# Designing a minibinder against an (Fe-S)-binding protein

The target was an (Fe-S)-binding protein from a Deltaproteobacteria bacterium.

Target sequence: MGHLAQREEVLRELRKRLHRNPIGLPEHATVYEILSILFSEREAWVGARFPFGAVTLHEISQAVGIAEPELSEILEGMARKGLVISTKKAEERRYVLAMSMTGFFEFTFMRTNESLPMKRLAELMYTYRHTPEFVQEFFGSPTPRGRALIYGDVLPPVRSEVFP

Starting binder sequence: GELERLLKAMRRYYAEAVRLFLEMNEEFQVYFRENGESFDDFDFEDPEGPDLNEEFREKYRDFGELFYILEKIFHRLYHILQNQ

Structure prediction before any mutation:
């Protein structure tokens, strides 16, 4: 009882953290199943408490309460799964929690990881993309900005302008 | 075949999305640091936000276009996976 309730609470915290990215992650039961497949319990804990920005191992350790040697192994596993982006600037390694969409949702399909239930994931992601919550967030936005950016324009102005 | 071509396209646009995200993330860190504001208080959809919002809106539009392209690729991949 307590373990399952705690796991569900961590996944809710993780979704809220991911939702604050430029491409959000609207709430729905399907998204929690997707997240539970992609994130182990400890990875979800780390993700839910992951600081914003490009942060060092030490900064993440302080925020998530996991010692650096163990955390480093967790972050390496997350990076292999596309959940974390590792960068190096001025000889200092930093980490950024990846976005869900235009991020690890796509990465999952690019890395033929045969341990993942790819057909089930595709079904869940397809279902999620057709929920009213998703459609409203990305295609039915009341702001002209959201609708204009997402609706129908396959020839992005920036990319059109750079091609001969 | 087609599956491999779509995965290569997805990888290309994913890489562009990652680069753009890292750029925006860095700009947000600078903005919040210089203005003493919390990221929790920032509203990406506020059309009357600070001057950073204008440049950020351009990057957000680029994100929307990449999202749309990747969405179309996903739907093609989904149908291929369902027919295997």
């Amino acid at each position: 009882m307590g373990h399952l309730a705690q796991r569900e609470e961590v996944l809710r915290e993780l979704r809220k953290r991911l939702h604050r990215n430029p491409i959000g992650l609207p709430e729905h039961a399907t998204v929690y199943e997707i997240l539970s497949i992609l994130f182990s319990e400890r990875e979800a804990w780390v993700g839910a408490r992951f600081p914003f920005g490009a942060v060092t191992l030490h900064e993440i350790s302080q925020a998530v309460g996991i010692a650096e040697p163990e955390l480093s192994e967790i972050l390496e596993g997350m990076a292999r799964k596309g959940l974390v982006i590792s960068t190096k600037k001025a000889e200092e390694r930093r980490y950024v929690l990846a976005m869900s969409m235009t991020g690890f949702f796509e990465f999952t399909f690019m890395r033929t990881n045969e341990s993942l239930p790819m057909k089930r994931l595709a079904e869940l992601m397809y279902t999620y993309r057709h929920t009213p919550e998703f459609v409203q967030e990305f295609f039915g936005s009341p702001t002209p900005r959201g609708r204009a950016l997402i609706y129908g324009d396959v020839l992005p102005p920036v990319r059109s302008e750079v091609f001969p | 075949g087609e599956l491999e071509r779509l995965l290569k396209a997805m990888r290309r646009y994913y890489a562009e999305a990652v680069r753009l995200f890292l750029e925006m993330n860095e700009e947000f860190q600078v903005y919040f640091r210089e203005n003493g504001e919390s990221f929790d208080d920032f509203d990406f959809e506020d059309p009357e936000g600070p001057d950073l919002n204008e440049e950020f809106r351009e990057k957000y539009r680029d994100f929307g276009e990449l999202f749309y392209i990747l969405e179309k690729i996903f739907h093609r991949l989904y149908h291929i996976l369902q027919n295997q």

No binding was measured: all structures and outcomes here are predictions.

## The binder's second helix

The first mutant, E71->Y, was predicted to bind more weakly than the starting design. The glutamate had formed a salt bridge with target R129. Tyrosine still lay against that arginine but offered no countercharge, which probably explains the setback. The starting design remained the incumbent, the best so far.

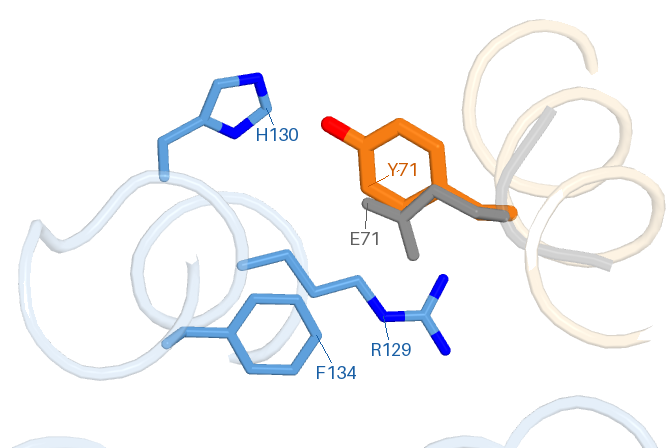
E71->Y near target R129, H130 and F134, with the old side chain gray, the new one orange and target residues blue. Only one of the repeated predictions is pictured each time, with dashes for its possible hydrogen bonds; the text counts only contacts that most of the models share.

F74->K was predicted to destabilize the complex severely. The phenylalanine had nestled among target F109, M125, Y126 and R129, whereas the mutant could not be placed reliably on the target. A positive charge presumably suited neither the hydrophobic surroundings nor the neighboring arginine.

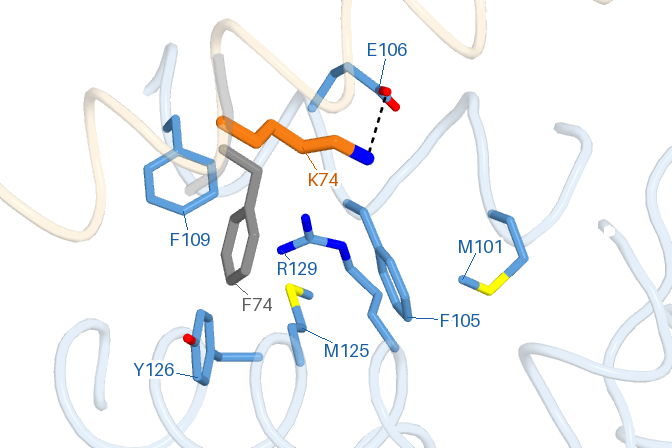
F74->K among target residues including F109, M125, Y126 and R129.

With Y68->E, the modelled interaction got stronger. Tyrosine had rested on target V154; glutamate met L149 instead. The binder also resettled, bringing its V18 against target F107 and its Y14 against R111. Since the glutamate made no salt bridge, the benefit may have come from this repositioning. This mutant became the incumbent.

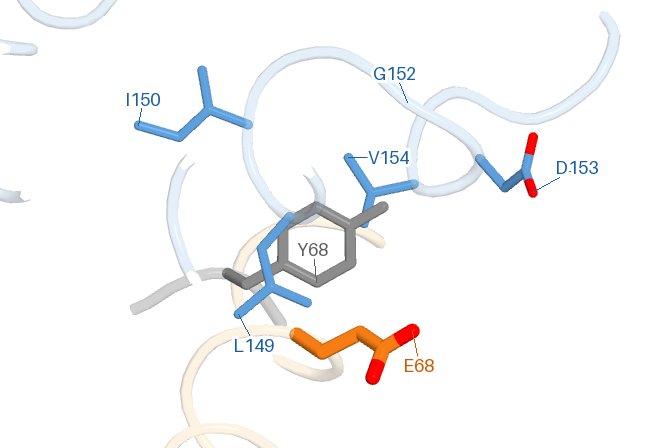
Y68->E beside target L149, I150 and V154.

Adding K72->D gave what was expected to be a much weaker binder. Lysine had leaned on target V154, while aspartate only grazed L155, and the binder moved. The short acid probably could not replace lysine's long hydrocarbon stem, so Y68->E alone was carried on.

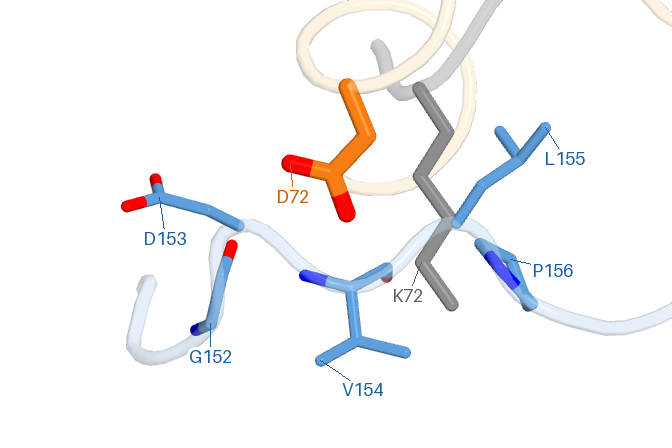
K72->D near target D153, V154 and L155.

H75->E was predicted to bind far more weakly. Histidine had only brushed target Y126; glutamate pressed against it and formed a salt bridge with R129. Yet the binder shifted, and its Y14 and V18 both left target F107. The new ion pair may have come at the expense of packing elsewhere.

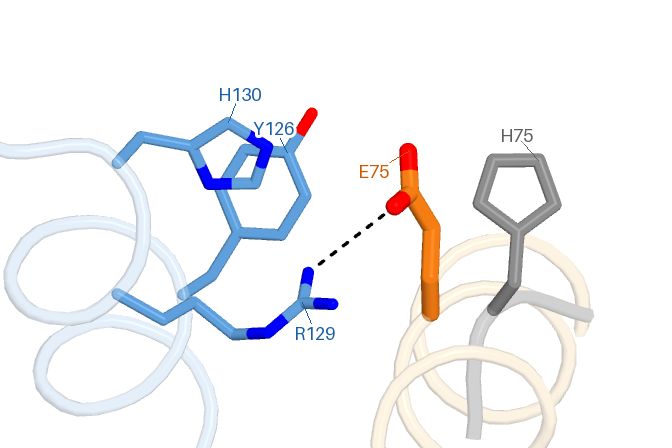
H75->E near target Y126, R129 and H130, with the old binder overlaid on the new pose.

## The connecting loop and the first helix

In the binder's loop, F44->N made the modelled interaction much weaker. Phenylalanine had lain against target R20 while its backbone hydrogen-bonded to H19. Asparagine touched H19 and bonded to its backbone, but gave up R20 as the binder moved. A small amide was apparently a poor substitute for a ring against arginine.

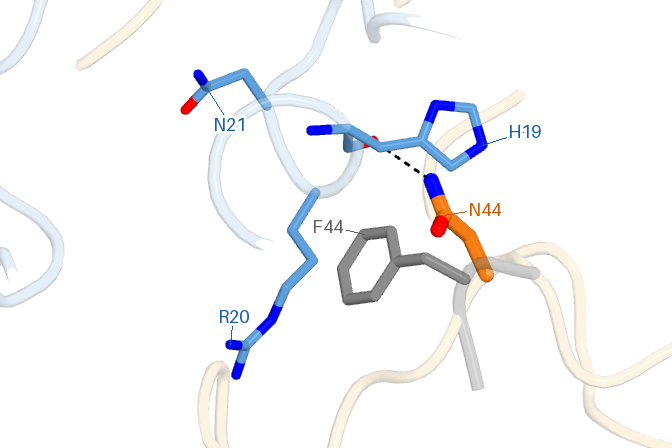
F44->N beside target H19, R20 and N21.

V18->P, in the first helix, was predicted to destabilize the complex greatly. Valine had touched target I85 and F107, and proline retained only I85. Proline also lacks the backbone NH needed for helical hydrogen bonding, so it may have distorted the helix.

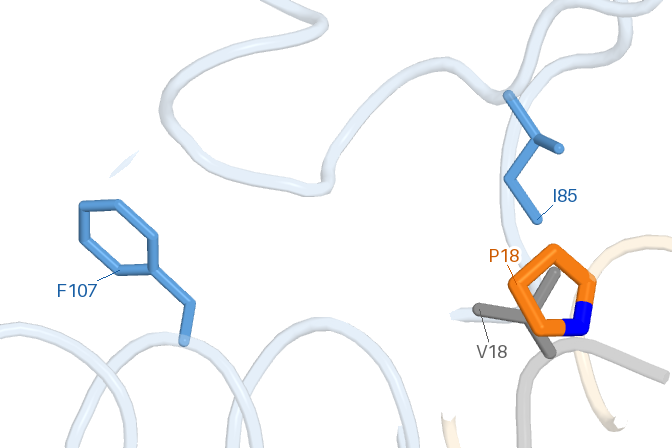
V18->P facing target I85 and F107.

The loop mutant D40->Q was expected to be a far weaker binder. Aspartate had made only glancing contact with target R20 and F52. In an altered binding position, glutamine reached target H19 and hydrogen-bonded to the backbone of N21. These contacts do not explain the loss, though removing a negative charge near R20 may have mattered.

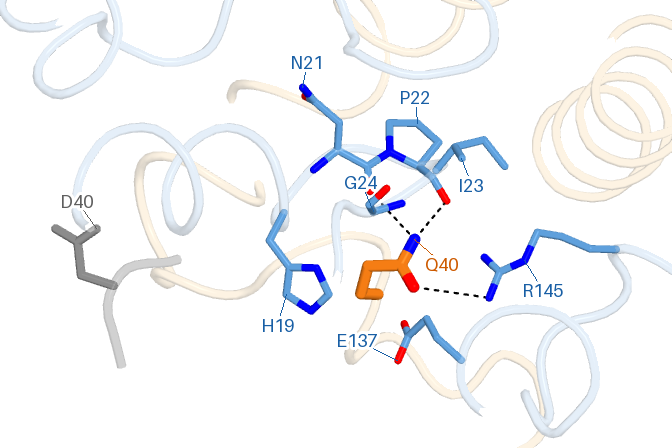
D40->Q near target H19, N21 and P22, with the old binder superimposed on the new pose.

Next door, F39->V was predicted to bind much more weakly. Phenylalanine had contacted target R20 and F52, with a backbone hydrogen bond to R20. Valine kept only F52. The large ring probably helped seat the loop against the target.

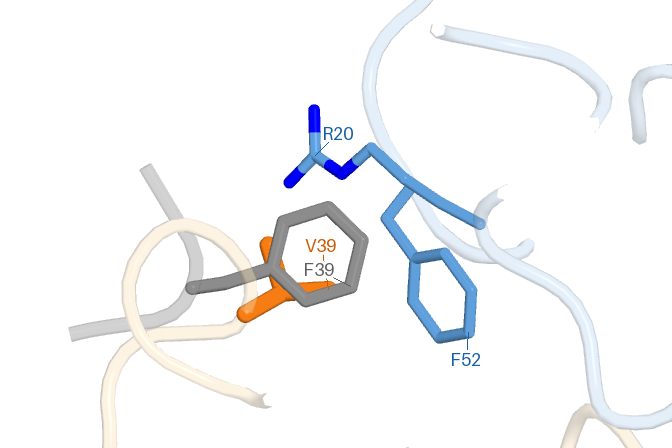
F39->V with target R20 and F52.

## Central and peripheral positions

The modelled interaction got weaker with H75->D, though less drastically than with glutamate. Aspartate likewise replaced histidine's faint contact with a closer one to target Y126 and a salt bridge to R129, and again binder V18 lost target F107. Binder E71 had already paired with R129 in the starting design, so another acid may have had little to add.

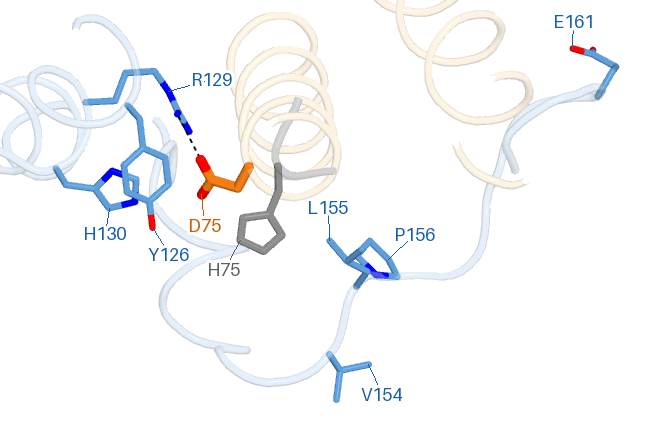
H75->D near target Y126, R129 and H130.

L81->I, near the end of the second helix, was predicted to destabilize the complex. Leucine had reached target M118 and K119, whereas isoleucine met F109 and A122 in a shifted arrangement. Both are equally large and hydrophobic, which suggests that the branching of the side chain mattered.

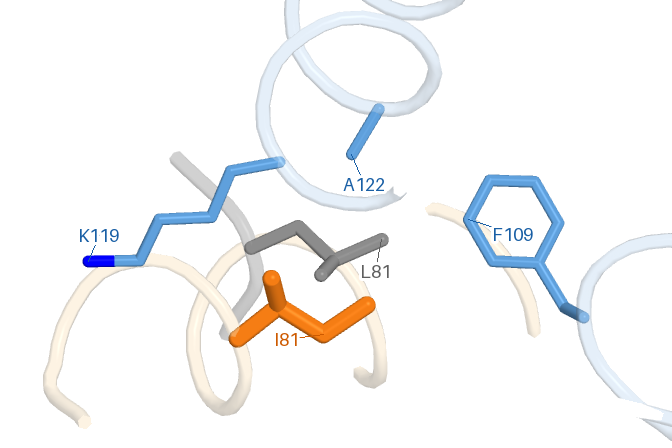
L81->I near target F109, K119 and A122, with the old binder overlaid on the new pose.

M10->F was expected to produce a much weaker binder. Methionine had touched target M110; phenylalanine kept that contact and added E106. Further along the first helix, however, binder M24 lost target P22 and M99. The rigid ring may have pushed the helix out of a fit that flexible methionine allowed.

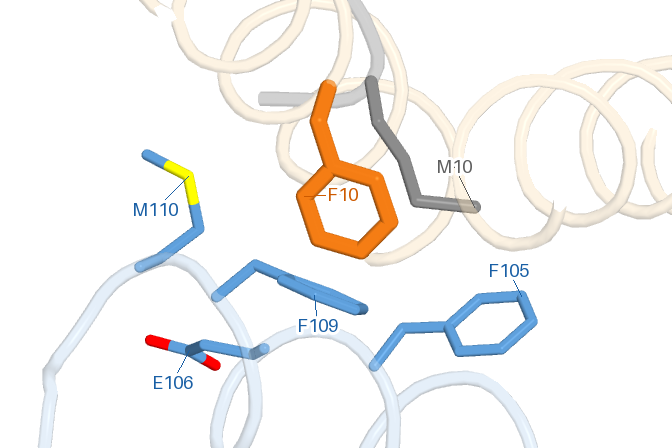
M10->F beside target F105, E106, F109 and M110.

For D40->L, binding was predicted to be far weaker. The aspartate's light contact with target R20 and F52 gave way to a complex with no dependable arrangement. As with glutamine, the charge was gone, so this loop position may need an acid, or a short side chain that supports its shape.

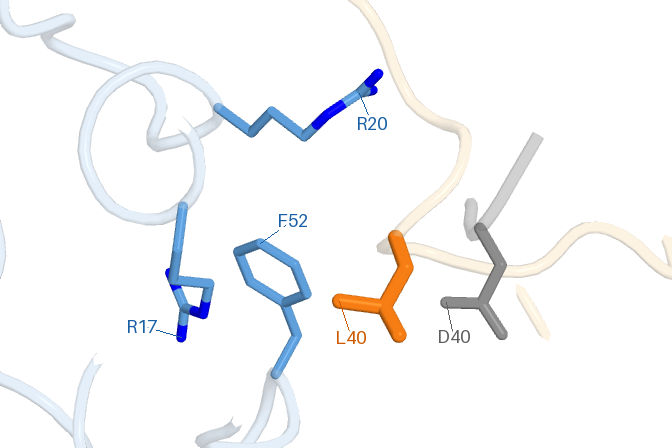
D40->L near target R17, R20 and F52.

Another loop change, N53->S, sharply weakened the modelled interaction. Asparagine had hydrogen-bonded to target E137 and the backbone of P22. Serine held no lasting contact, and the binder moved. Although polar, it was probably too short to link those partners.

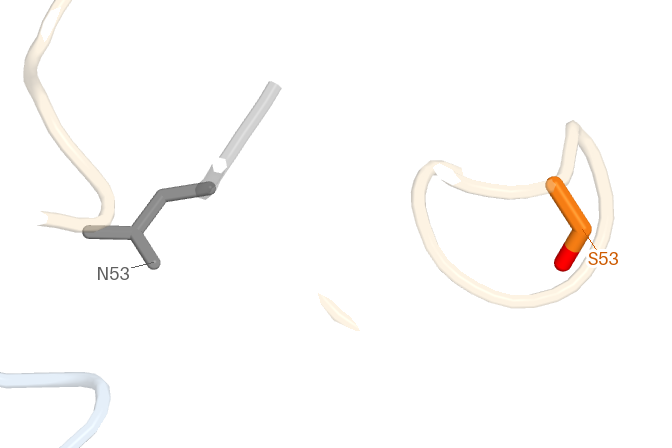
N53->S with the old binder superimposed on the new pose and no target residue near enough to draw.

R76->K, in the second helix, was predicted to bind more weakly. Neither side chain engaged the target consistently, and the charge was unchanged. The binder shifted, but the contacts at this position do not explain why.

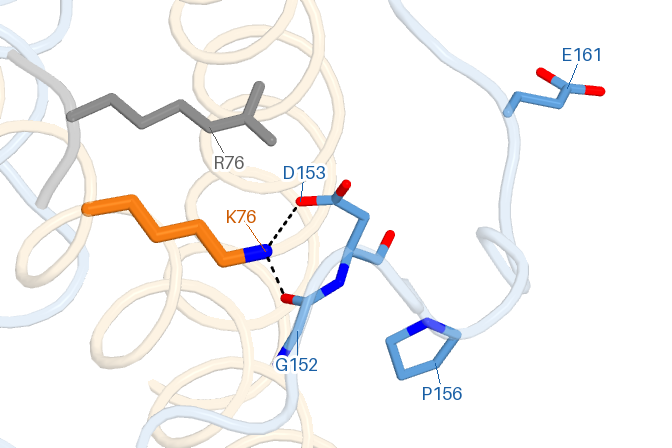
R76->K with target G152, D153, P156 and E161.

F44->Y was expected to be a weaker binder, by a smaller margin than F44->N. Tyrosine hydrogen-bonded to the backbone of target R20, but lost phenylalanine's packing there and its backbone bond to H19. Binder E45 also lost a salt bridge with target R15. Both replacements suggest that a nonpolar ring positioned this loop better than a polar side chain did.

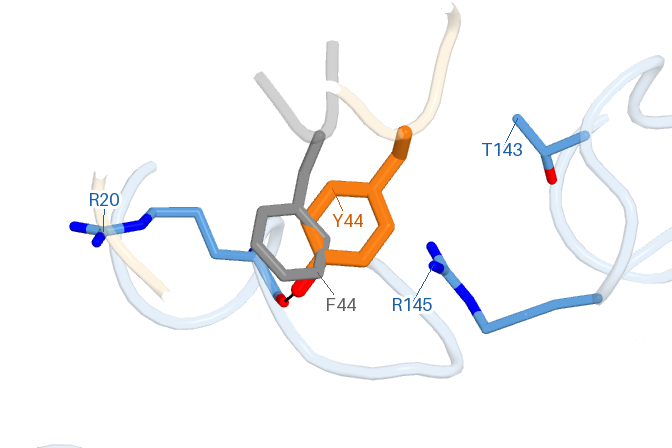
F44->Y near target R20, T143 and R145, with the old binder overlaid on the new pose.

## The target's M99 and R20 regions

F21->Q, in the first helix, was predicted to stabilize the complex. Phenylalanine had lain against target I85, V96, A98 and M99. Glutamine kept I85 and M99 and added hydrogen bonds to the backbone of M99 and T102. The binder adjusted, bringing its F28 and Q29 onto target F52. This seemingly hydrophobic patch thus offered backbone groups that an amide could satisfy and a phenyl ring could not, a likely source of the gain. The change joined Y68->E in the new incumbent.

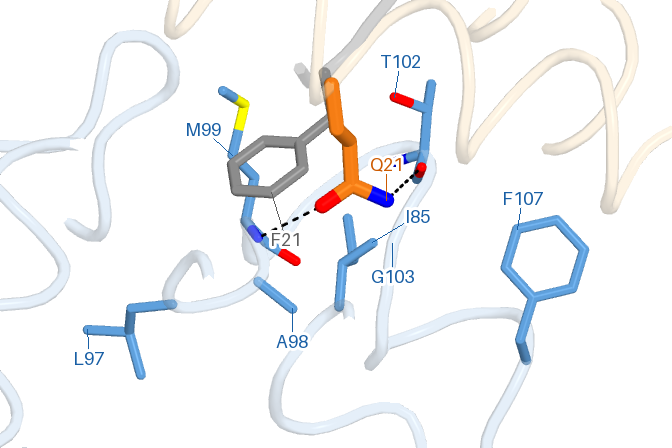
F21->Q among target residues including I85, A98, M99 and T102.

On that background, F39->N was predicted to destabilize the complex heavily. Asparagine preserved the backbone hydrogen bond to target R20 but lost the ring's packing against R17, R20 and F52. Together with the valine mutant, this suggested that the position needed a large hydrophobic surface. The incumbent stood.

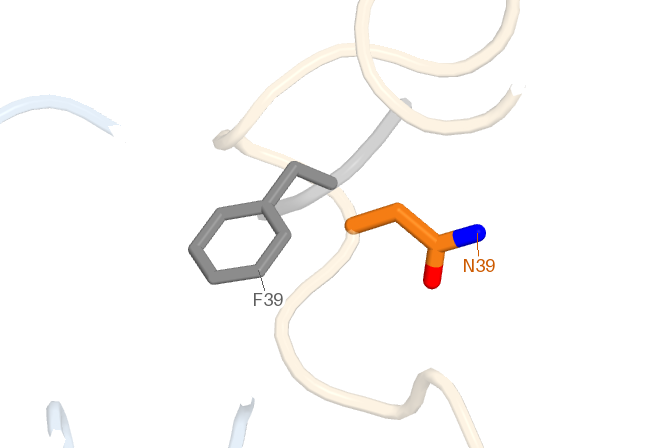
F39->N with the old binder superimposed on the new pose and no target residue close enough to show.

## The interface as a whole

The best design carried Y68->E/F21->Q and was predicted to bind far more tightly than the starting design, with a confidently modelled interface.

Final binder sequence: GELERLLKAMRRYYAEAVRLQLEMNEEFQVYFRENGESFDDFDFEDPEGPDLNEEFREKYRDFGELFEILEKIFHRLYHILQNQ

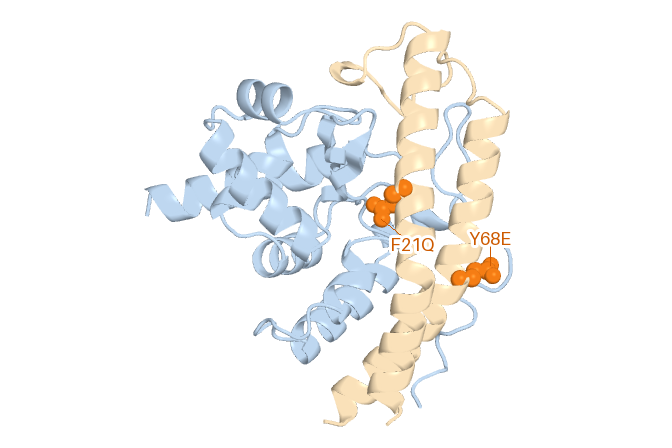
The final complex, with the target pale blue, the binder pale orange and the side chains that differ from the start as orange spheres.

The predictions favored aromatic anchors at binder F74, among target F109, M125, Y126 and R129, and at F39, against target R17, R20 and F52. Binder F63 and F67 also covered a hydrophobic area around target M101 and T102, although neither was varied. Elsewhere, exact shape seemed to count: methionine was preferred at binder position 10, valine at 18, phenylalanine at 44 and leucine at 81.

The favored polar residues mostly had specific partners. Binder Q21 bonded to the backbone of target M99 and T102, E71 paired with target R129, and D40 paired with target R20 in the final model. Glutamate was preferred to tyrosine at binder position 68, perhaps indirectly, as it was not among the final contacts. The models also favored keeping binder N53, K72 and R76.

What the predictions argued against was replacing the aromatic anchors with small or charged residues, putting proline in the first helix, removing the acids at binder positions 40 and 71, or adding one at 72 or 75. A new hydrogen bond or salt bridge was not enough in itself and had to be weighed against the packing lost when the binder moved.